The target was an Hpt domain-containing protein from Balneolaceae, possibly a single domain of it.

Target sequence: MLKLDLSYLEDITGGDAEVIQEMLILFIEDIPQQISEIKEAIQGNNLEEMASHAHKLKPTLQYVGLSEAYEIVKNLEQIGKSGEGKENVKELFQKLERNSEEFMPVLKSHASSLD

Starting nanobody, numbered sequentially like the target: QVQLQESGGGLVQAGGSLRLSCAASGNIDDYDAMGWYRQAPGKEREFVASIIVLDMTFYADSVKGRFTISRDNAKNTVYLQMNSLKPEDTAVYYCAVSNAPSLRSPEDVDYWGQGTQVTVSS

The two are predicted to dock like this:
């Protein structure tokens, strides 16, 4: 099972479990939204919007230590900014979707356990 | 490189309000946290407020309920609205940005502004 790294959240919250839970709930809502926006941007050939939503998603993934997703999103952002490597976008996005199917239950389970 | 320019400081009577602005130049999008510190004479810099991902905000206990941090991404600007000011709020206020996800200590700050003086008279 994929494991989270919450050291960043613990640092910025001072280890306050209630605040950590509140942040995780916001991330759980935001991550699917940003992935959906990236998908729509790709379908519309709008690489600038793809990069914009990828950029917004990067720090959220970093806060919870989701390194594989972070790297995928970083690559999508860079492709959208430079225009180079756009032939890789579809494969990268498919990897992101598969990765999120693994990590979203882990995030939800952890947020629930802090109740 | 990021350059930070504060404005909006000045002299105000206790109970009054000020709004500080911090305009950033350069590529501010690379930074995860923005915020404000302050330094009173003879004291160390202390955390005041920060705004991070998803516009989440954090405040020092001494300013909660009186100060509000916000940002305008289109203008690369962060603001600090300071209400119900007290003489204890007198300090030089510094804008700060960081690549770290936290601004909890001065060591986390990558770039500081020059500072703007806020003086609250009784």
């Amino acid at each position: 099972m994929l494991k989270l790294d919450l050291s960043y959240l613990e640092d910025i919250t001072g280890g306050d479990a209630e605040v950590i839970q509140e942040m995780l709930i916001l991330f759980i809502e935001d991550i699917p939204q940003q992935i959906s926006e990236i998908k729509e941007a790709i379908q519309g050939n709008n690489l600038e919007e793809m990069a914009s939503h990828a950029h917004k998603l990067k720090p959220t993934l970093q806060y919870v230590g989701l390194s594989e997703a972070y790297e995928i999103v970083k690559n999508l952002e860079q492709i959208g900014k430079s225009g180079e490597g756009k032939e890789n976008v579809k494969e990268l996005f498919q990897k992101l979707e598969r990765n999120s199917e693994e990590f979203m239950p882990v995030l939800k389970s952890h947020a629930s356990s802090l109740d | 490189q990021v350059q930070l320019q504060e404005s909006g400081g000045g002299l105000v009577q206790a109970g009054g309000s000020l709004r500080l602005s911090c305009a950033a130049s350069g590529n501010i999008d690379d930074y995860d946290a923005m915020g404000w510190y302050r330094q009173a004479p003879g004291k160390e810099r202390e955390f005041v407020a920060s705004i991070i991902v998803l516009d989440m905000t954090f405040y020092a206990d001494s300013v909660k309920g009186r100060f509000t941090i916000s940002r305008d991404n289109a203008k690369n600007t962060v603001y600090l609205q300071m209400n119900s000011l007290k003489p204890e709020d007198t300090a030089v206020y510094y804008c700060a940005v960081s690549n770290a996800p936290s601004l909890r200590s001065p060591e986390d700050v990558d770039y500081w502004g020059q500072g703007t003086q806020v003086t609250v008279s009784s």

All structures were predictions, and the binding outcomes were computed from their interfaces rather than measured.

Trial 1 made the edit P101→D in the binder's CDR3. Relative to the starting design, predicted affinity was neither raised nor lowered. The proline had rested against target Y8 and Y63 and hydrogen-bonded to Y63 through its backbone. Aspartate lost these contacts and brought a like charge near target D11. New contacts may have compensated: binder D30 formed a salt bridge with target K58, binder F58 met target V19, and binder A100 met target Q62. The starting design remained the baseline.

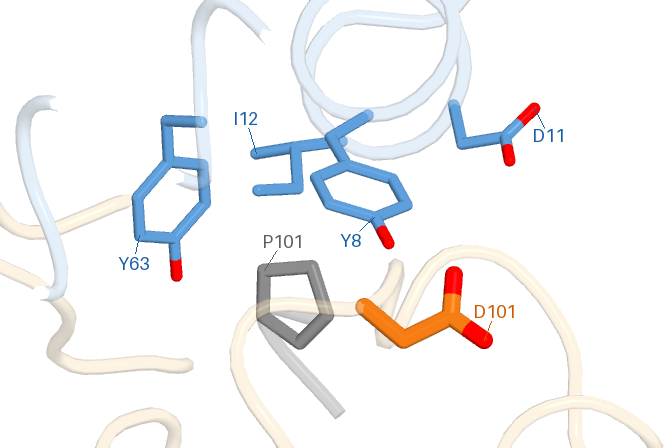
P101→D near target Y8, D11, I12 and Y63, with the old side chain gray, the new one orange and target residues blue. These views use one predicted model apiece and draw its polar contacts as dashes; the text counts only contacts that most of the models share.

In trial 2, it seemed that L54→V, P101→R, S102→G and R104→K left predicted affinity lower. The variant could not be placed reliably on the target. In the baseline, L54 of CDR2 lay against target L26, F27 and D30, while S102 hydrogen-bonded to target D11 and R104 leaned on target D11 and I12. Shortening the leucine and removing the serine hydroxyl could have loosened both loops, although no edit was isolated.

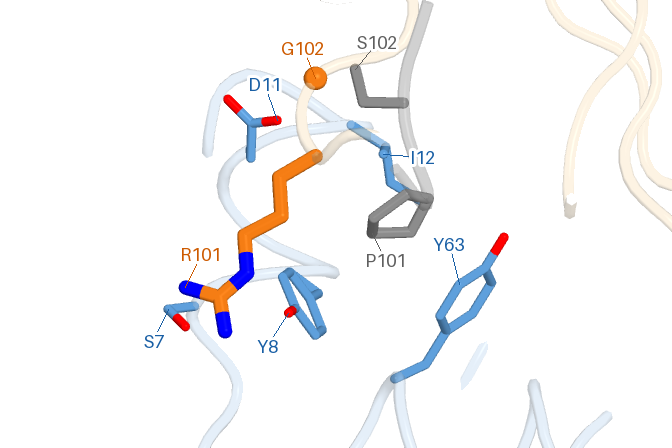
P101→R and S102→G, overlaid on the baseline pose, near target Y8, D11, I12 and Y63.

When L54→Q and M56→Y were introduced in trial 3, predicted binding was weakened. No dependable pose emerged. The two original CDR2 side chains had covered a largely nonpolar helical surface, with M56 touching target M23, L26 and F27. A polar amide and a bulky, rigid ring may have suited that surface less well.

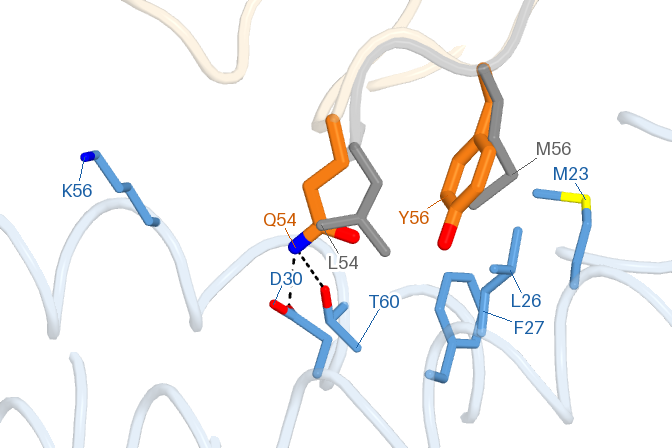
L54→Q and M56→Y near target M23, L26, F27 and D30.

If D32→E, P101→V, S102→N and R104→Y went ahead, as in trial 4, the baseline was expected to remain the better binder. The variant's placement was uncertain. D32 in CDR1 had only grazed target P59 and Q62, while the three CDR3 residues had engaged target Y8, D11, I12 and Y63. The loss could not be traced to any one edit.

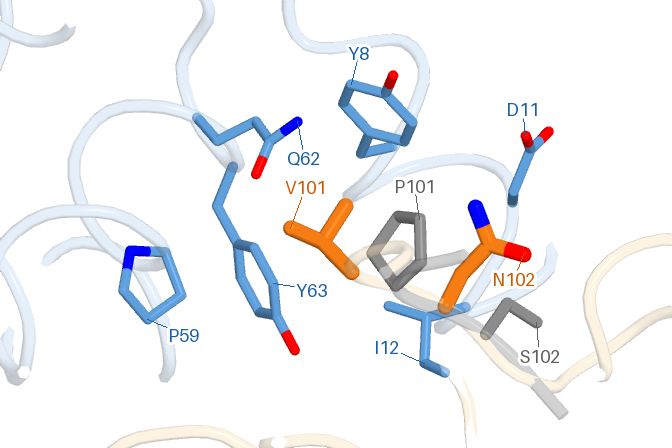
P101→V and S102→N near target Y8, D11, I12 and Y63.

Following V53→L and P101→E in trial 5, predicted binding was reduced. Again the pose was unresolved. Binder V53 had nestled among target F27, P59 and Y63, where a longer leucine might have been crowded. Glutamate could have been repelled by target D11, although aspartate had been tolerated at that position.

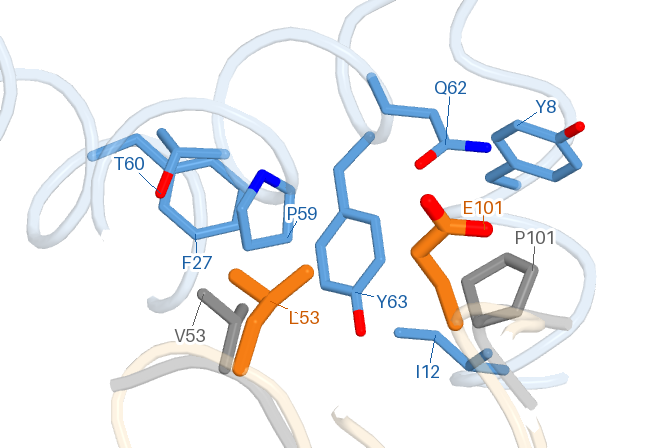
V53→L and P101→E, overlaid on the baseline pose, near target Y8, F27, P59 and Y63.

Trial 6 considered R104→Y alone. Predicted affinity stayed about level with the baseline. The pose shifted, but tyrosine lay against target D11 and I12 as arginine had, suggesting that the positive charge had added little in this setting. The edit was not carried forward.

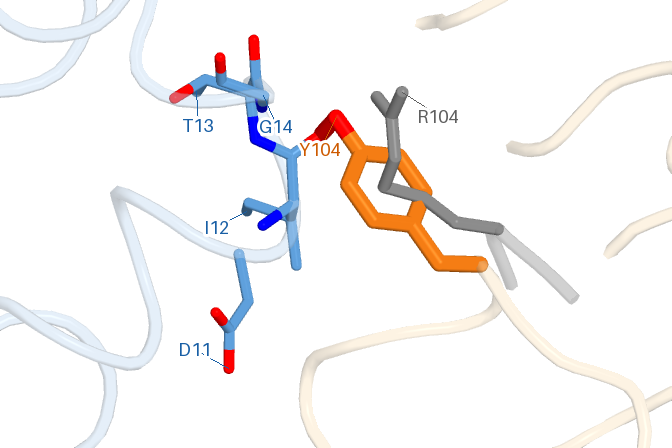
R104→Y near target D11, I12, T13 and G14.

In trial 7, D32→A, V53→I, L54→W and R104→F appeared to leave predicted affinity lower. The model gave no trustworthy arrangement of the complex. Binder positions 53 and 54 stayed hydrophobic but both grew, so they may have exceeded the room around target F27. The edits at 32 and 104 could also have contributed.

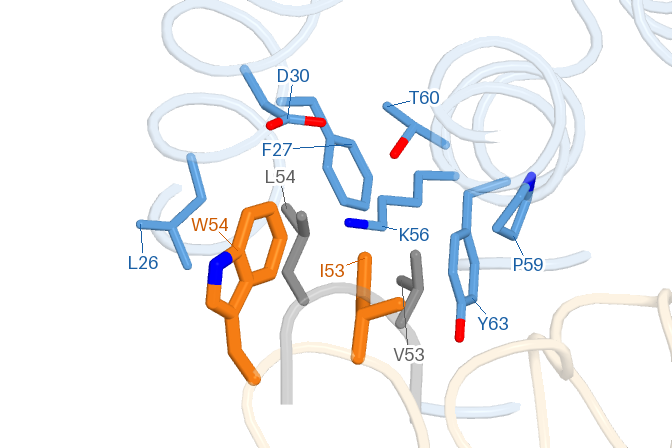
V53→I and L54→W near target L26, F27, D30, P59 and Y63.

When D30→L, M56→I, R104→K and S105→Y were introduced into the binder in trial 8, predicted binding was improved. I56 kept methionine's contacts with target M23, L26 and F27. K104 formed a salt bridge with target D11 and a hydrogen bond to its backbone, where arginine had merely leaned on D11 and I12. Y105 added another hydrogen bond to D11, which serine had not steadily reached. Binder position 30 had no persistent contact before or after. Fuller engagement of D11 was a plausible cause, though the edits were not separated. This variant became the baseline.

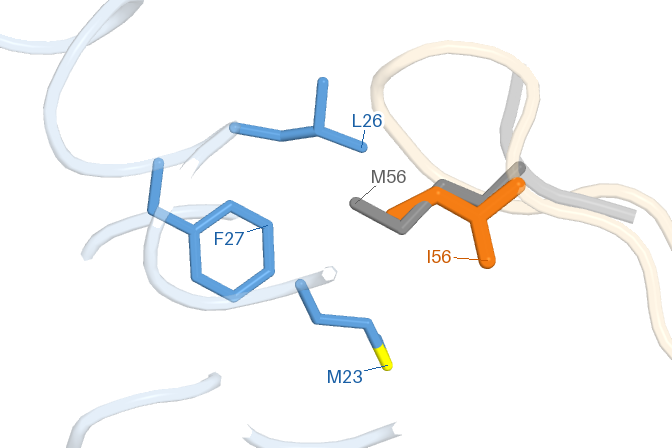
M56→I near target M23, L26 and F27.

With D32→E, L54→F, K104→R and Y105→V in trial 9, the baseline was predicted to be by far the better binder. No reliable pose was found. The edits replaced both residues that had hydrogen-bonded to target D11, and valine had no side-chain donor to offer. They also enlarged binder residues beside target P59 and F27, leaving several possible causes.

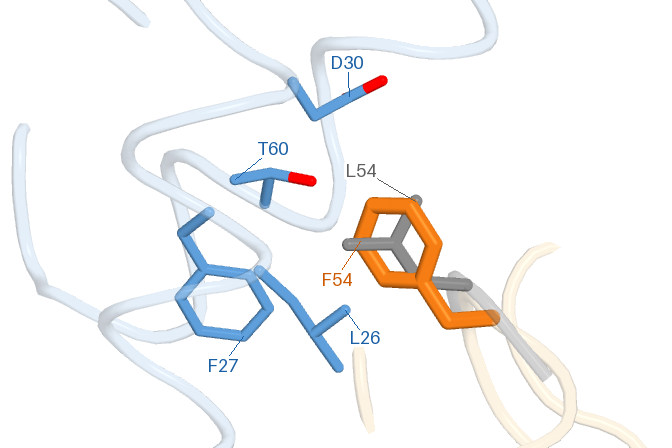
L54→F near target L26, F27, D30 and T60.

Following I52→D, P101→V, S102→W and K104→R in trial 10, predicted binding was sharply reduced. The variant's position on the target was unclear. Binder I52 and P101 had both touched target Y63, and S102 had brushed target I12 and Y63. A carboxylate and a large indole may have been hard to accommodate around this nonpolar patch.

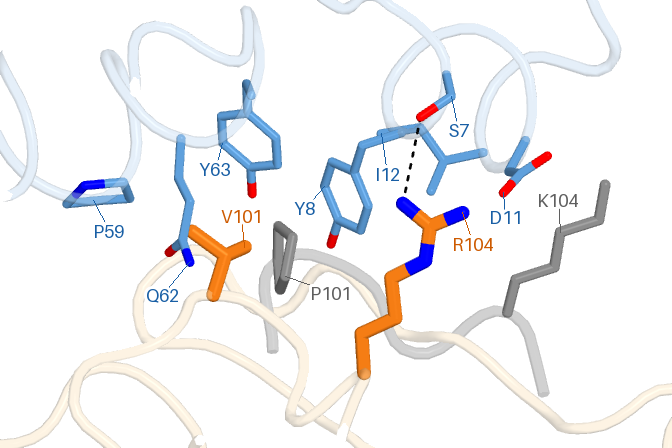
P101→V and K104→R near target Y8, D11, I12 and Y63.

Trial 11 combined D29→Y, F58→L, K104→R and Y105→S. Relative to the baseline, predicted affinity was lowered. R104 touched target I12 but lacked lysine's bonds to D11, and S105 lost tyrosine's hydrogen bond to the same aspartate. L58 only skimmed target I12, T13 and V19, whereas phenylalanine had rested on M23. Y29 gave up a faint contact with target H55. The decline probably reflected some combination of these losses.

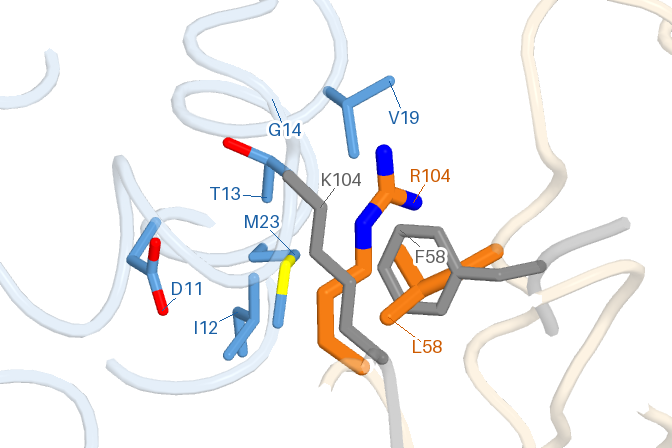
K104→R and F58→L near target D11, I12, T13, V19 and M23.

In trial 12, it seemed that K104→L alone left predicted affinity lower. Leucine sat against target D11 and I12 but could form neither of lysine's polar bonds, and neighboring Y105 lost its own hydrogen bond to D11. Since arginine and tyrosine had performed alike earlier, the loss may have involved this set of bonds more than charge itself.

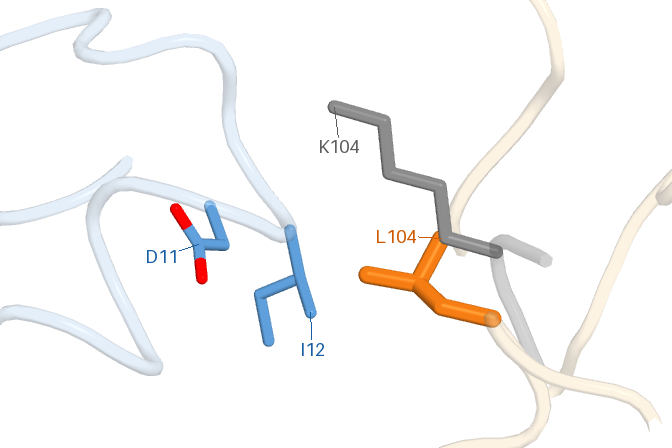
K104→L near target D11 and I12.

When L103→I was introduced into CDR3 in trial 13, predicted binding was greatly improved. Neither side chain made lasting contact with the target. Binder L30 gained a contact with target H55, while K104 lost its salt bridge to target D11, and these changes did not explain so large a gain. The β-branched isoleucine may have favored a better loop shape. The edit joined the baseline.

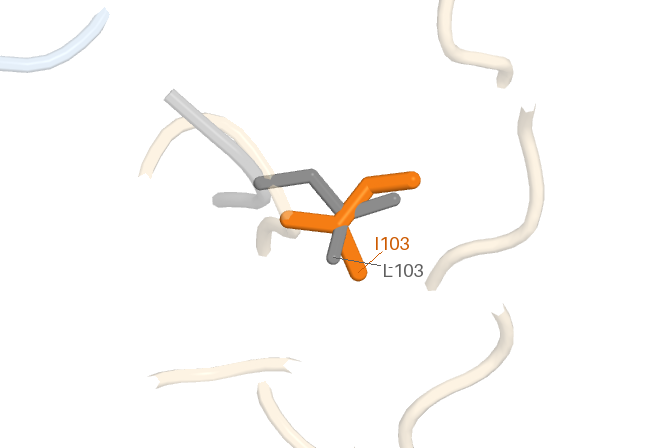
L103→I, with no target residue close enough to be drawn.

With binder edits L30→D and D110→S in trial 14, the baseline was predicted to be outperformed. The restored aspartate touched target H55 more lightly than leucine had, but adjacent D29 regained the backbone hydrogen bond to H55 present in the starting design. Position 110 had no sustained target contact in either form. The recovered bond may have helped, though neither edit could be credited alone. Both were carried forward.

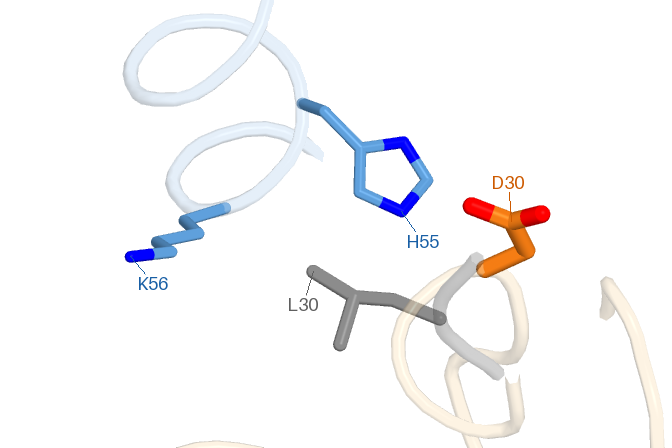
Binder L30→D near target H55 and K56.

Following V53→S and L54→M in trial 15, predicted binding was greatly reduced. Serine kept valine's contact with target P59 but lost F27 and Y63. Methionine retained target F27 and D30 but lost L26, and binder I56 also parted from F27. Thinner hydrophobic coverage around target F27 was the likely cost.

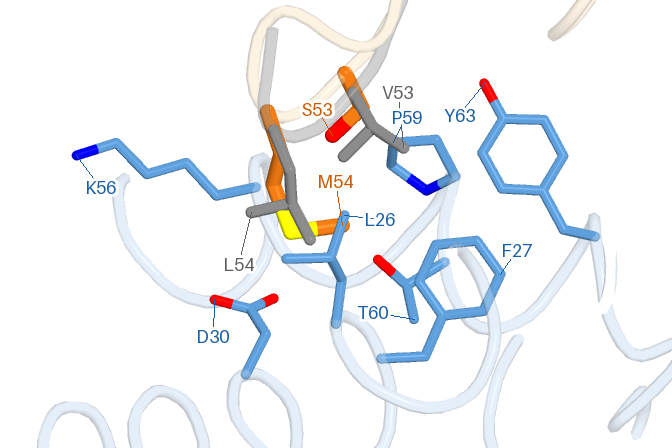
V53→S and L54→M near target L26, F27, D30, P59 and Y63.

Trial 16 considered F58→Y with S102→Y. Predicted affinity fell far below that of the baseline. Binder F58 had by then spanned target I12, T13 and M23, but tyrosine kept only I12. Y102 lay against target Y8 and I12 without serine's backbone hydrogen bond to Y8. Either added group may have disturbed a close fit, and the return of the salt bridge between binder K104 and target D11 did not compensate.

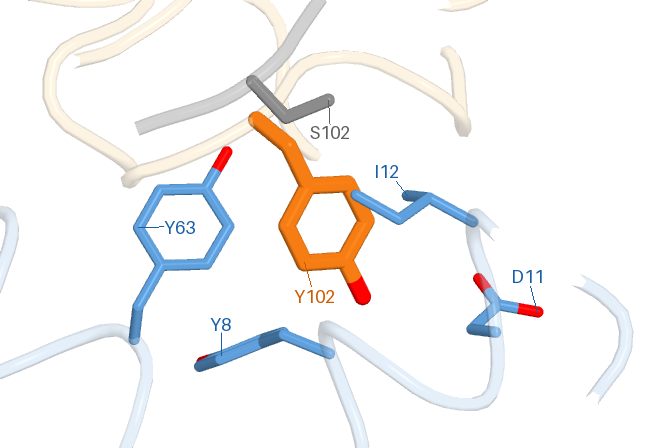
S102→Y near target Y8, D11, I12 and Y63.

In trial 17, D32→E alone appeared to leave predicted affinity much lower. Both side chains rested on target P59, so the contacts did not account for the drop. The extra methylene may have left the carboxylate poorly placed. The same edit could therefore have contributed in trials 4 and 9.

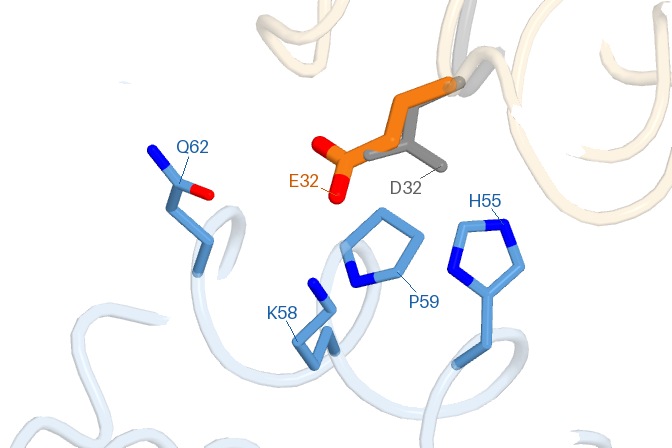
D32→E near target H55, K58, P59 and Q62.

When I52→L was introduced in trial 18, predicted binding was severely weakened. Isoleucine had sat firmly against target Y63, whereas leucine only grazed Y63 and I12. Binder V53 lost target F27 and binder S102 lost target I12, although binder F58 gained target V19. As the two side chains are isomers, branching at position 52 probably mattered for seating the surrounding residues.

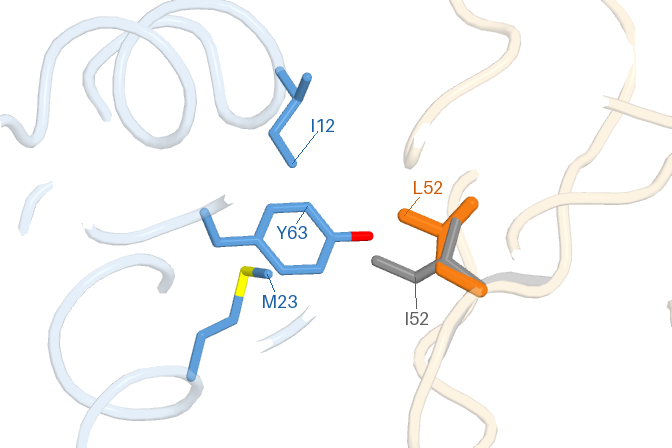
I52→L near target I12, M23 and Y63.

If binder edits D30→R, M34→V, F58→L and Y105→K went ahead, as in trial 19, the baseline was expected to remain much the better binder. L58 kept only a slight contact with target I12, losing T13 and M23. K105 replaced tyrosine's hydrogen bond and close contact with target D11 by a salt bridge. R30 brushed target H55 as aspartate had, and position 34 still made no regular contact. Binder D29 and K104 lost their hydrogen bonds to target H55 and D11, respectively. The new ion pair apparently did not offset these losses.

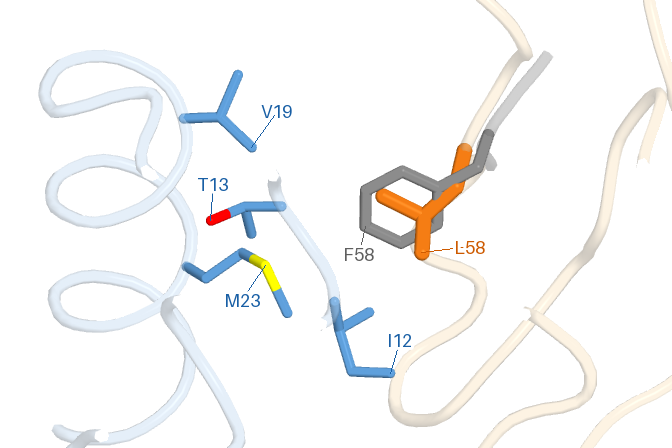
F58→L near target I12, T13, V19 and M23.

The best design was that of trial 14, carrying M56→I, L103→I, R104→K, S105→Y and D110→S. It had a confidently modelled interface and was predicted to bind far better than the starting nanobody.

Final sequence: QVQLQESGGGLVQAGGSLRLSCAASGNIDDYDAMGWYRQAPGKEREFVASIIVLDITFYADSVKGRFTISRDNAKNTVYLQMNSLKPEDTAVYYCAVSNAPSIKYPEDVSYWGQGTQVTVSS

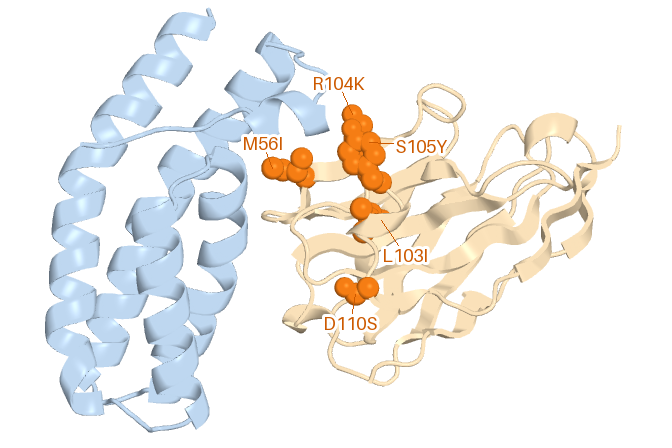
The final complex, with the target pale blue, the binder pale orange and side chains that differ from the start as orange spheres.

The predictions favored closely fitted hydrophobic residues in CDR2: I52 against target Y63, V53 among F27, P59 and Y63, L54 and I56 along the M23–D30 helix, and F58 across I12, T13 and M23. In CDR3, the best design placed compact P101 and S102 by target Y8, I12 and Y63, used the hydrogen-bond donors K104 and Y105 at target D11, and preferred isoleucine to leucine at position 103, away from the interface. In CDR1, short D32 rested on target P59 and the backbone of D29 bonded to target H55.

The clearest edits to avoid, each predicted to weaken binding on its own, were D32→E, I52→L and K104→L. Variants that altered V53, L54 or F58, or enlarged S102, also fared worse, although always with several edits present. Added salt bridges to target D11 did not rescue predicted binding when hydrophobic contacts and backbone hydrogen bonds were lost.